Designing a nanobody against a Bacteroidota NAD(P)-binding protein

The target is an NAD(P)-binding domain-containing protein from Bacteroidota, possibly a single domain of it. The site consists mostly of loops and helices, with both charged and nonpolar side chains.

Target sequence: MRAVIIGGSGATGKALVQYLLNSVDFTEIVLLLRREVFPAHPKLKQIIVDFGKLQDVERLIYGDLAISCLGTTRKDAGSKDAQWKIDHDLNLHFAALAKKNGIPVFVLLSAVNADAGSRIFYNRMKGSLEQHIKALDFSRLIIVQPGGLIRPDTDRAGEKLAIGALRIFNRIGLLRSYEALTVDRVALAMLRSVSRCREKINVISVSDIKDLSE

Starting nanobody: QVQLQESGGGLVQAGGSLKLSCTASGLDEDILALGWFRQIARKKREFVASIDRQNGRTNYLDSVKGRFIISRDDAKNTLYLQMNSLKPEDTAVYYCAALDPPNGVVDVSSAEYWGQGTQVTVSS

In silico complex, binder last:
């Protein structure tokens, strides 16, 4: 398969790229990046792009799979409006080009609580993006919604132990790499969802991520 | 303006317990989560625990799961970290943080605001 990826320099994107490079199912991995961030690899093409002119690289956005790991924070973007232009507008533009060029499968890294009707800006932004990408009508859409474990009651009661037992407490944490380990599970779930999630629209919850990444 | 103030640090024997508190003021509704980080001497700050402000979902560093419990009291605008079964390896400066995690992934870069830190020292 040929995969085209945006957001590959982010924490989850870097982990996903490593899994893709090691997969026999992928023969070409195309990253749209602001700068080169990976060592050379026979499968890997790192394309330096101006994301304000994403259409200039439209001809490279073709193949079997398009993946977005793109996301930023209000702090890094500078404002809510700037964050929307990245997390929503740029993501949607990439998906639209992928659809236009006949890519049949789209994988979106979204977030838990995504809801287009939310009062919370971030949740509304992610929910709006999900709705707009659904409207593009990909043959298969996979929406991955990572987040922390749900804790219905965080008071001092014994329910804290039940929640603690549900977390991945038997995993040996490499403390200095804990973010990469969490990110590795999301990335692995994204990879495995391509082969295992065969519906037209697939929403991968936190519990599905855990199942896919075991 | 967002202000975070930690308290409750100190010296404790291995196997003991300590409860950290963080009072937060000025949080807007777009701060998605609250969390605890720690800085072990001569190392980078690392994630310890977080709690989602909307739904109460928690996430923990693997090495503290089952020993540490994050919680909050919305009426007091206070975040807590109950630390049980403390080990010398838990010795660090602990920081409260207000988080805006991209795609739900929590790390140092998702912290928009930081407290000043409180020292926890675990003696063997």
């Amino acid at each position: 398969m040929r995969a085209v990826i945006i957001g590959g320099s982010g924490a989850t994107g870097k982990a996903l790229v490593q899994y893709l490079l090691n997969s026999v199912d992928f023969t070409e991995i195309v990253l749209l990046l602001r700068r080169e961030v990976f060592p050379a690899h026979p499968k890997l093409k790192q394309i330096i792009v101006d994301f304000g002119k994403l259409q200039d690289v439209e001809r490279l956005i073709y193949g079997d799979l398009a993946i977005s790991c793109l996301g930023t924070t209000r702090k890094d973007a500078g404002s809510k409006d700037a964050q929307w232009k990245i997390d929503h507008d740029l993501n949607l533009h990439f998906a639209a080009l992928a659809k236009k060029n006949g890519i049949p499968v789209f994988v979106l890294l979204s977030a838990v609580n995504a809801d287009a009707g939310s009062r919370i800006f971030y949740n509304r932004m992610k929910g709006s993006l999900e709705q707009h990408i659904k409207a593009l009508d990909f043959s298969r859409l996979i929406i991955v919604q990572p987040g922390g474990l749900i804790r219905p009651d965080t008071d001092r009661a014994g329910e804290k132990l039940a929640i603690g037992a549900l977390r991945i407490f038997n995993r040996i944490g490499l403390l200095r790499s804990y973010e990469a380990l969490t990110v590795d599970r999301v990335a692995l779930a994204m990879l495995r969802s391509v082969s295992r999630c065969r519906e037209k629209i697939n929403v991968i919850s936190v519990s599905d991520i855990k199942d896919l990444s075991e | 303006q967002v202000q975070l103030q930690e308290s409750g640090g100190g010296l404790v024997q291995a196997g003991g317990s300590l409860k950290l508190s963080c009072t937060a003021s000025g949080l807007d509704e777009d701060i998605l989560a609250l969390g605890w980080f720690r800085q072990i001497a001569r190392k980078k700050r690392e994630f310890v625990a977080s709690i989602d402000r909307q739904n109460g979902r928690t996430n923990y560093l693997d090495s503290v799961k089952g020993r540490f419990i994050i919680s909050r009291d919305d009426a007091k605008n206070t975040l807590y970290l109950q630390m049980n079964s403390l080990k010398p390896e838990d010795t660090a400066v602990y920081y409260c943080a207000a988080l805006d995690p991209p795609n739900g992934v929590v790390d140092v870069s998702s912290a928009e605001y930081w407290g000043q830190g409180t020292q926890v020292t675990v003696s063997s």

Numbering is sequential along each chain rather than by an antibody scheme. All structures here are predicted, and the outcomes come from scoring their interfaces, with nothing measured.

At the start, the binder's acidic CDR1 loop meets target R74, K80 and R119, its CDR2 bonds to target N113 and N123, and its CDR3 reaches target T72, T73 and L109. Every change is made in the binder.

What does P102E do in CDR3? Prediction: The variant ranks worse than the start. The proline rests against target T72 and T73, while the glutamate variant cannot be placed reliably. A flexible, charged residue may be a poor substitute for the rigid ring.

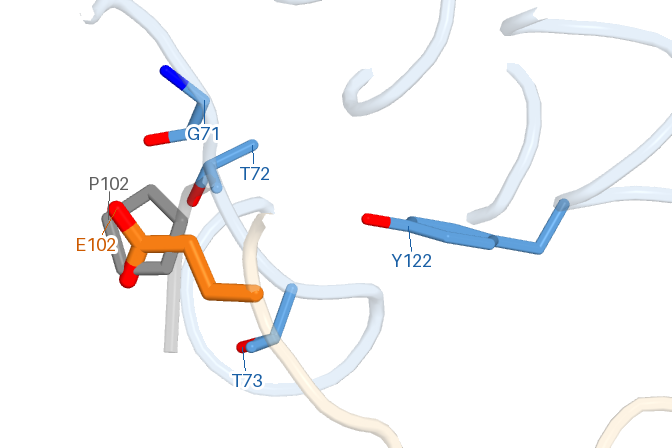
P102E beside target T72, T73 and Y122, with the old side chain gray, the new one orange and the target blue. These views use one predicted model apiece and draw its polar contacts as dashes; only those that persist from model to model count as bonds in the text.

How do V106L and A111V fare in CDR3? Prediction: They rank better, giving the best design so far. Binder V106 only grazes target Y178; in a shifted pose, leucine lies against target G148 and L149 and pairs backbones with L149. Binder position 111 goes from brushing target K75 to bonding with it through its own backbone. Closer packing and backbone bonds probably help, though neither change is tested alone.

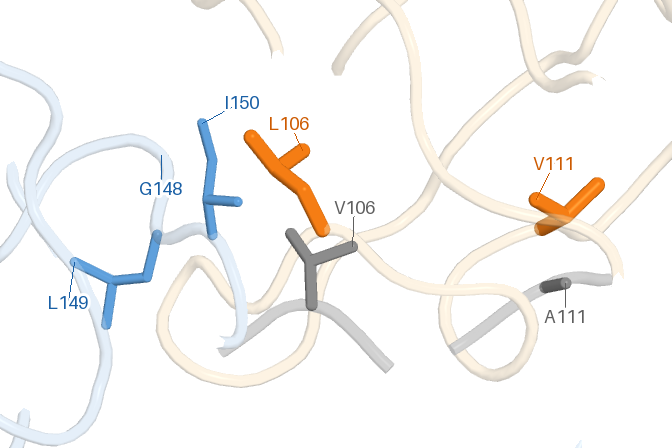
V106L and A111V, with target G148, L149 and I150.

What follows from Q54H and R57W in CDR2? Prediction: The rank is about the same, and neither is kept. Histidine trades contacts with target N113 and N123 for packing on target I120. Tryptophan covers target V112 and V206, where arginine scarcely reaches V206. Binder D30 loses its salt bridge to target R74, so gains and losses may cancel.

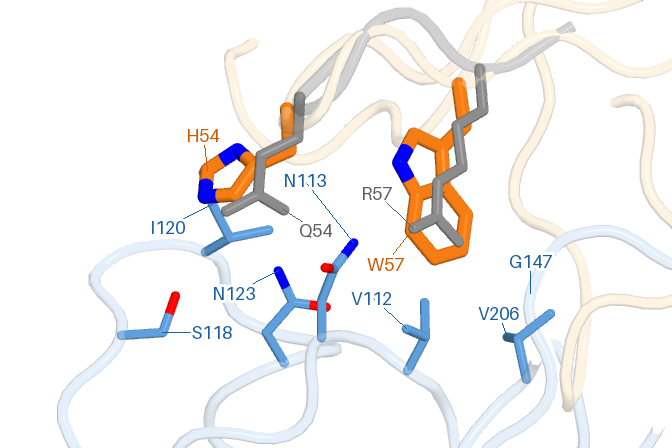
Q54H and R57W among target V112, N113, I120, N123 and V206.

What about I31S in CDR1 with N55Q in CDR2? Prediction: This is a large predicted loss. Binder I31 hardly meets target R74, while binder N55 hydrogen-bonds to target N113. The longer glutamine might misplace that bond, but no dependable pose emerges to check.

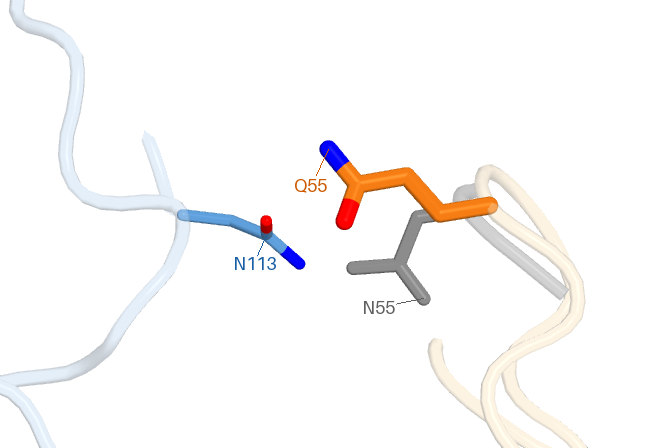
N55Q near target N113, with the variant overlaid on the earlier pose.

How does E29D in CDR1 combine with E112G in CDR3? Prediction: The variant ranks far lower. Binder E29 forms a salt bridge with target R119 and touches target I120, and binder E112 pairs with target R74. The new placement is uncertain, but shortening one acid and removing the other could disrupt both bridges.

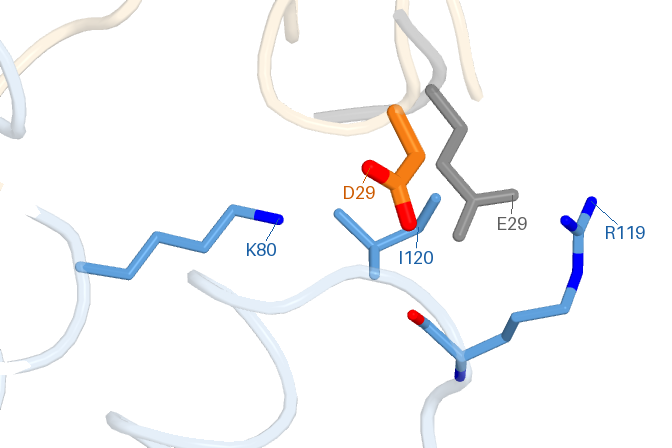
E29D near target K80, R119 and I120, overlaid on the earlier pose.

What is the effect of P101V in CDR3? Prediction: It is far inferior by the score. The proline only skims target Y122, and the variant has no reliable pose. Contacts do not explain the loss; the ring may shape the loop.

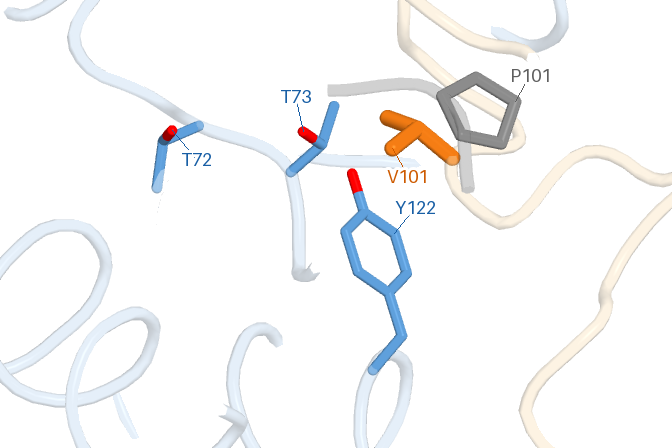
P101V beside target T72, T73 and Y122.

Where do L106R and E112S in CDR3 leave the design? Prediction: It ranks far worse. Arginine puts a charge where leucine fits against target G148 and L149, and serine cannot keep the salt bridge to target R74. Either could explain why the variant finds no convincing placement.

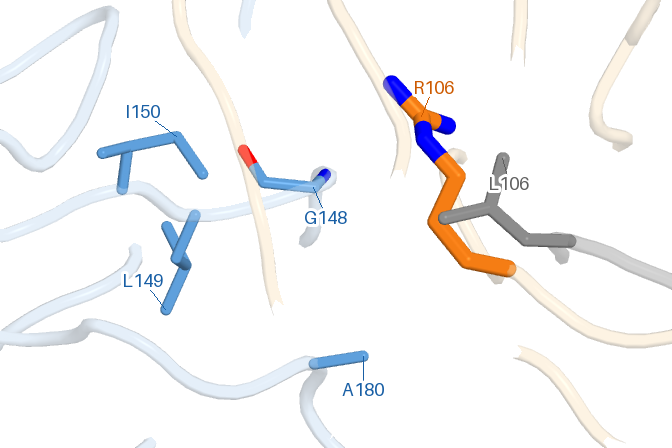
L106R near target G148, L149, I150 and A180.

What happens with I31Y in CDR1 and D52S in CDR2? Prediction: The pair is predicted to impair binding greatly. Tyrosine adds bulk at a marginal contact with target R74, and serine may be unable to keep the aspartate's hydrogen bond to target N113. The new contacts are uncertain.

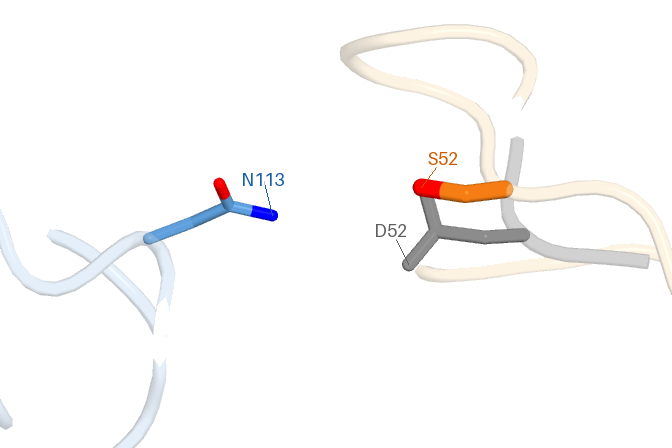
D52S beside target N113.

How does V105M fare in CDR3? Prediction: It ranks lower. Valine touches target A11, whereas methionine also reaches target L149, R151 and V183. The added contacts do not explain the drop, though a long nonpolar chain may be a poor neighbor for the arginine.

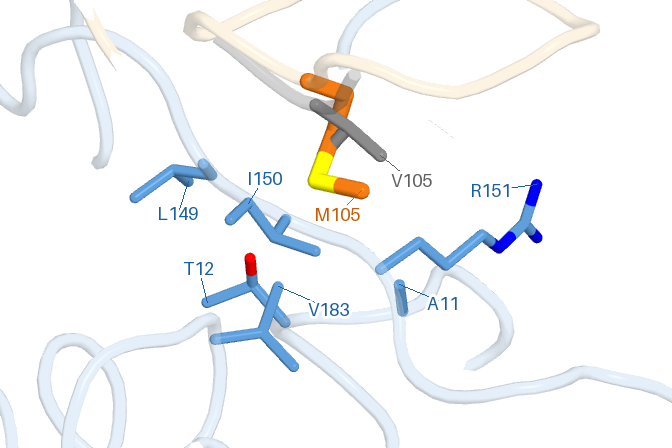
V105M among target A11, L149, R151 and V183.

What does I31T do in CDR1? Prediction: It ranks higher and joins the best design so far. Both side chains only brush target R74, so local contacts offer no explanation. Elsewhere, binder D62 gains a hydrogen bond to the backbone of target A180 and binder D100 settles against target T73, while binder D30 loses its bridge to target R74. The benefit may be indirect.

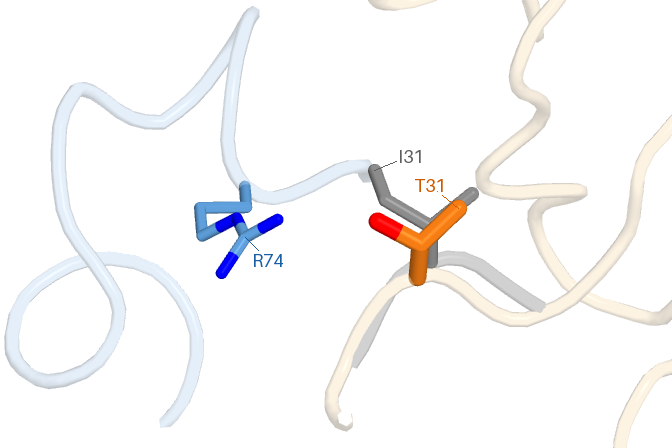
I31T beside target R74.

What comes of L32G in CDR1 with D107G in CDR3? Prediction: A large predicted loss follows. Binder L32 leans on target Y122, and binder D107 forms a salt bridge with target R151. Glycine offers neither side chain and may loosen both loops; no trustworthy pose remains.

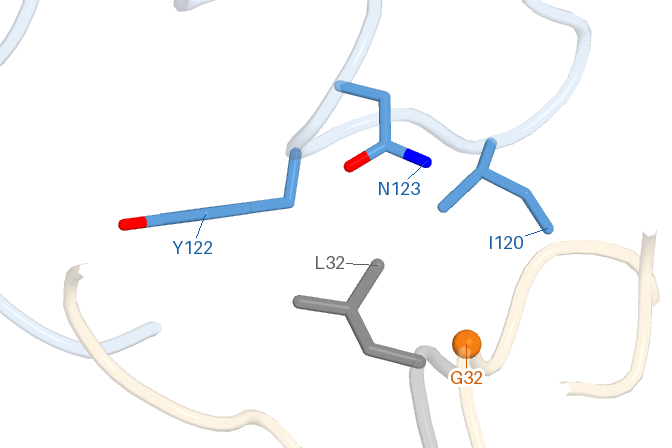
L32G near target I120, Y122 and N123.

What about D52N in CDR2 with N103D in CDR3? Prediction: The variant ranks far worse. Binder position 52 loses its hydrogen bond to target N113. Binder N103 bonds to the backbone of target L109 and S110, whereas aspartate, in a shifted pose, lies against target A111, Y122 and G147. Swapping acid and amide alters which groups can donate hydrogen bonds, which may matter at either position.

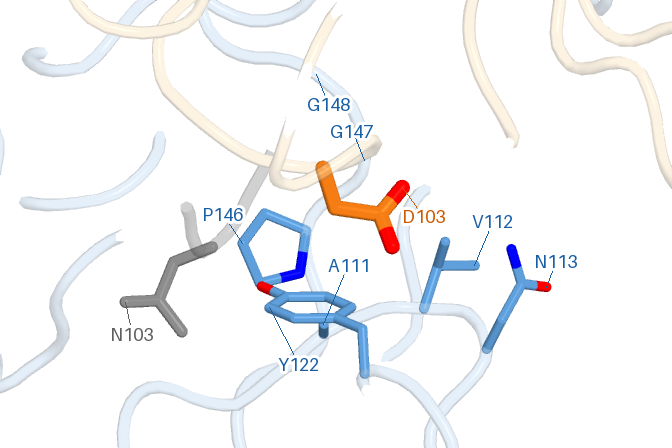
N103D near target A111, Y122 and G147, with the old binder overlaid on the new pose.

What do R57V in CDR2 and V108P in CDR3 bring? Prediction: Together they rank lower. Binder position 57 gives up a faint contact with target V206, and binder position 108 has no lasting target contact before or after. Binder D62 also loses its bond to the backbone of target A180. The effect may be indirect, perhaps through proline constraining the loop.

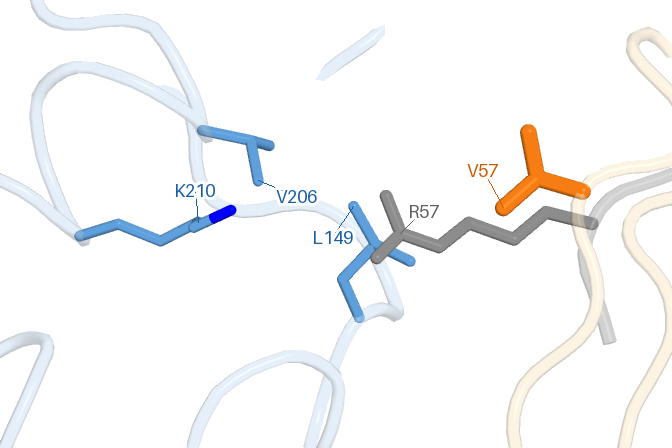
R57V with target L149, V206 and K210.

How do D100N and V105D fare in CDR3? Prediction: The variant is superior by the score and becomes the best design so far. Binder position 100 gives up its packing on target T73 and its bond to the backbone of target R74. Binder position 105 exchanges packing against target A11 and R151 for a salt bridge with that arginine. Binder N103 also moves its bonds from target L109 and S110 to target K126 and the L70 backbone. The new charge pair plausibly helps, but the two changes are not separated here.

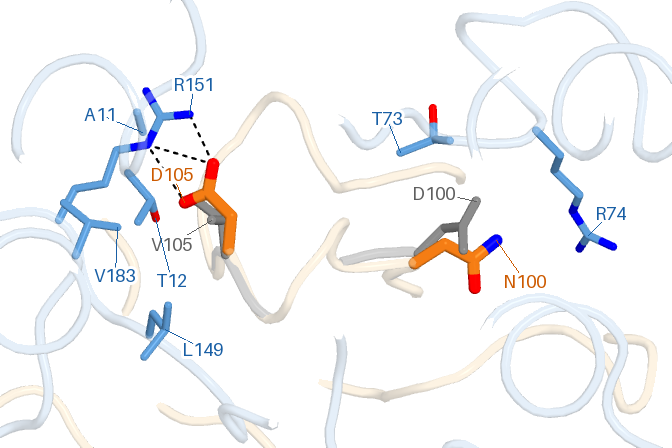
V105D and D100N with target A11, T73, R74 and R151.

What is the effect of P102H in CDR3? Prediction: It ranks far lower. Histidine still lies against target T72 and T73, but binder D52 and N55 lose their bonds to target N113, and binder E29 no longer rests on target I120. Since glutamate also ranks worse here, proline's compact, rigid shape may help seat the whole interface.

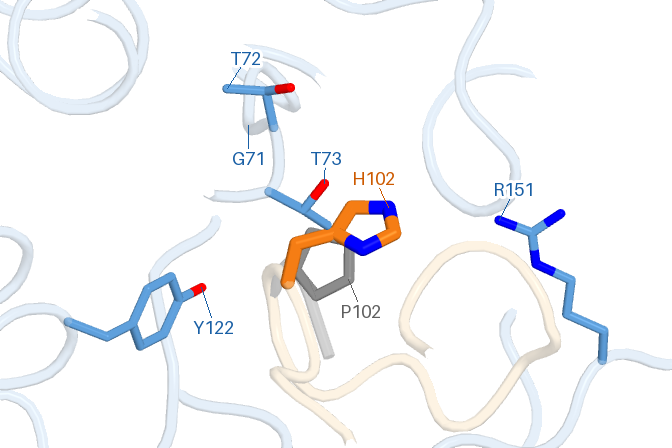
P102H near target T72, T73, Y122 and R151.

How does L32Y in CDR1 combine with D107E in CDR3? Prediction: The result is a large predicted loss. Tyrosine may crowd the spot where leucine meets target Y122, and the longer glutamate may misalign the salt bridge with target R151. Without a dependable pose, neither explanation can be confirmed.

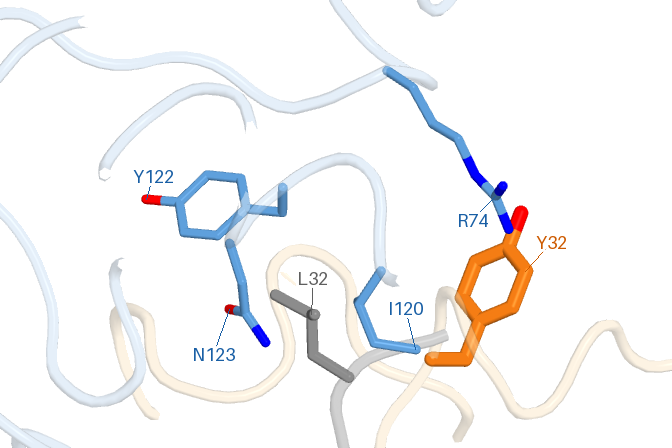
L32Y near target R74, I120, Y122 and N123, overlaid on the earlier pose.

What does D105I do in CDR3? Prediction: It is predicted to impair binding. The salt bridge to target R151 disappears, and isoleucine only grazes target A11, T12 and V183. Binder E29 and D107 also lose their packing on target I120 and R151, respectively. This single change supports the inference that an acid suits position 105.

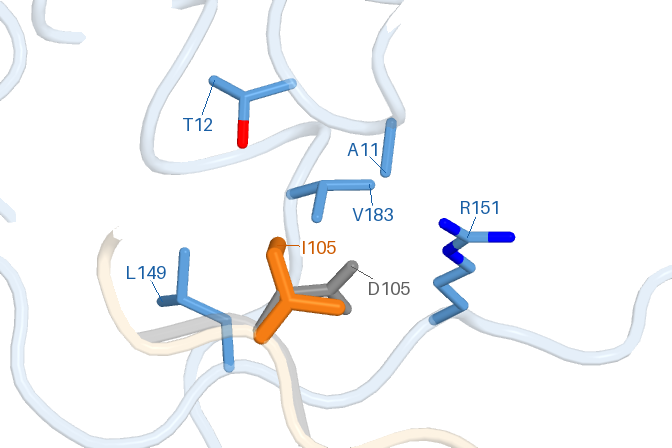
D105I among target A11, T12, R151 and V183.

The overall best design carries I31T, D100N, V105D, L106 from V106L, and A111V. It ranks far better than the start, and its interface is predicted with confidence.

Final nanobody: QVQLQESGGGLVQAGGSLKLSCTASGLDEDTLALGWFRQIARKKREFVASIDRQNGRTNYLDSVKGRFIISRDDAKNTLYLQMNSLKPEDTAVYYCAALNPPNGDLDVSSVEYWGQGTQVTVSS

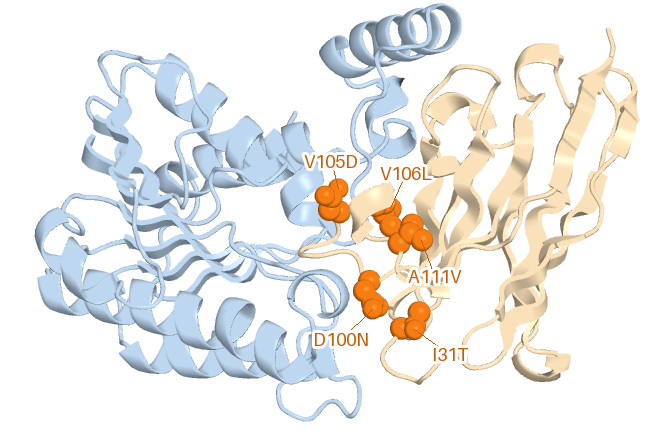
The final complex, with the target pale blue, the binder pale orange and the side chains that differ from the start as orange spheres.

The predictions favor acids facing this target's basic residues: binder D105 and D107 at target R151, binder D28 and E112 at target R74, binder E29 at target R119, and binder D30 at target K80. They favor leucine at binder position 32 against target Y122, and at binder position 106 against target G148 and L149. Short polar side chains supply hydrogen bonds, from binder D52 and N55 to target N113 and from binder N103 to target L70 and K126. Threonine is preferred to isoleucine at binder position 31.

The clearest changes to avoid are replacing binder P101 or P102 and putting a large nonpolar side chain at binder position 105. The predictions also argue against altering the size or charge of binder E29, L32, D52, N55, N103, L106, D107 and E112, although that evidence comes only from paired changes.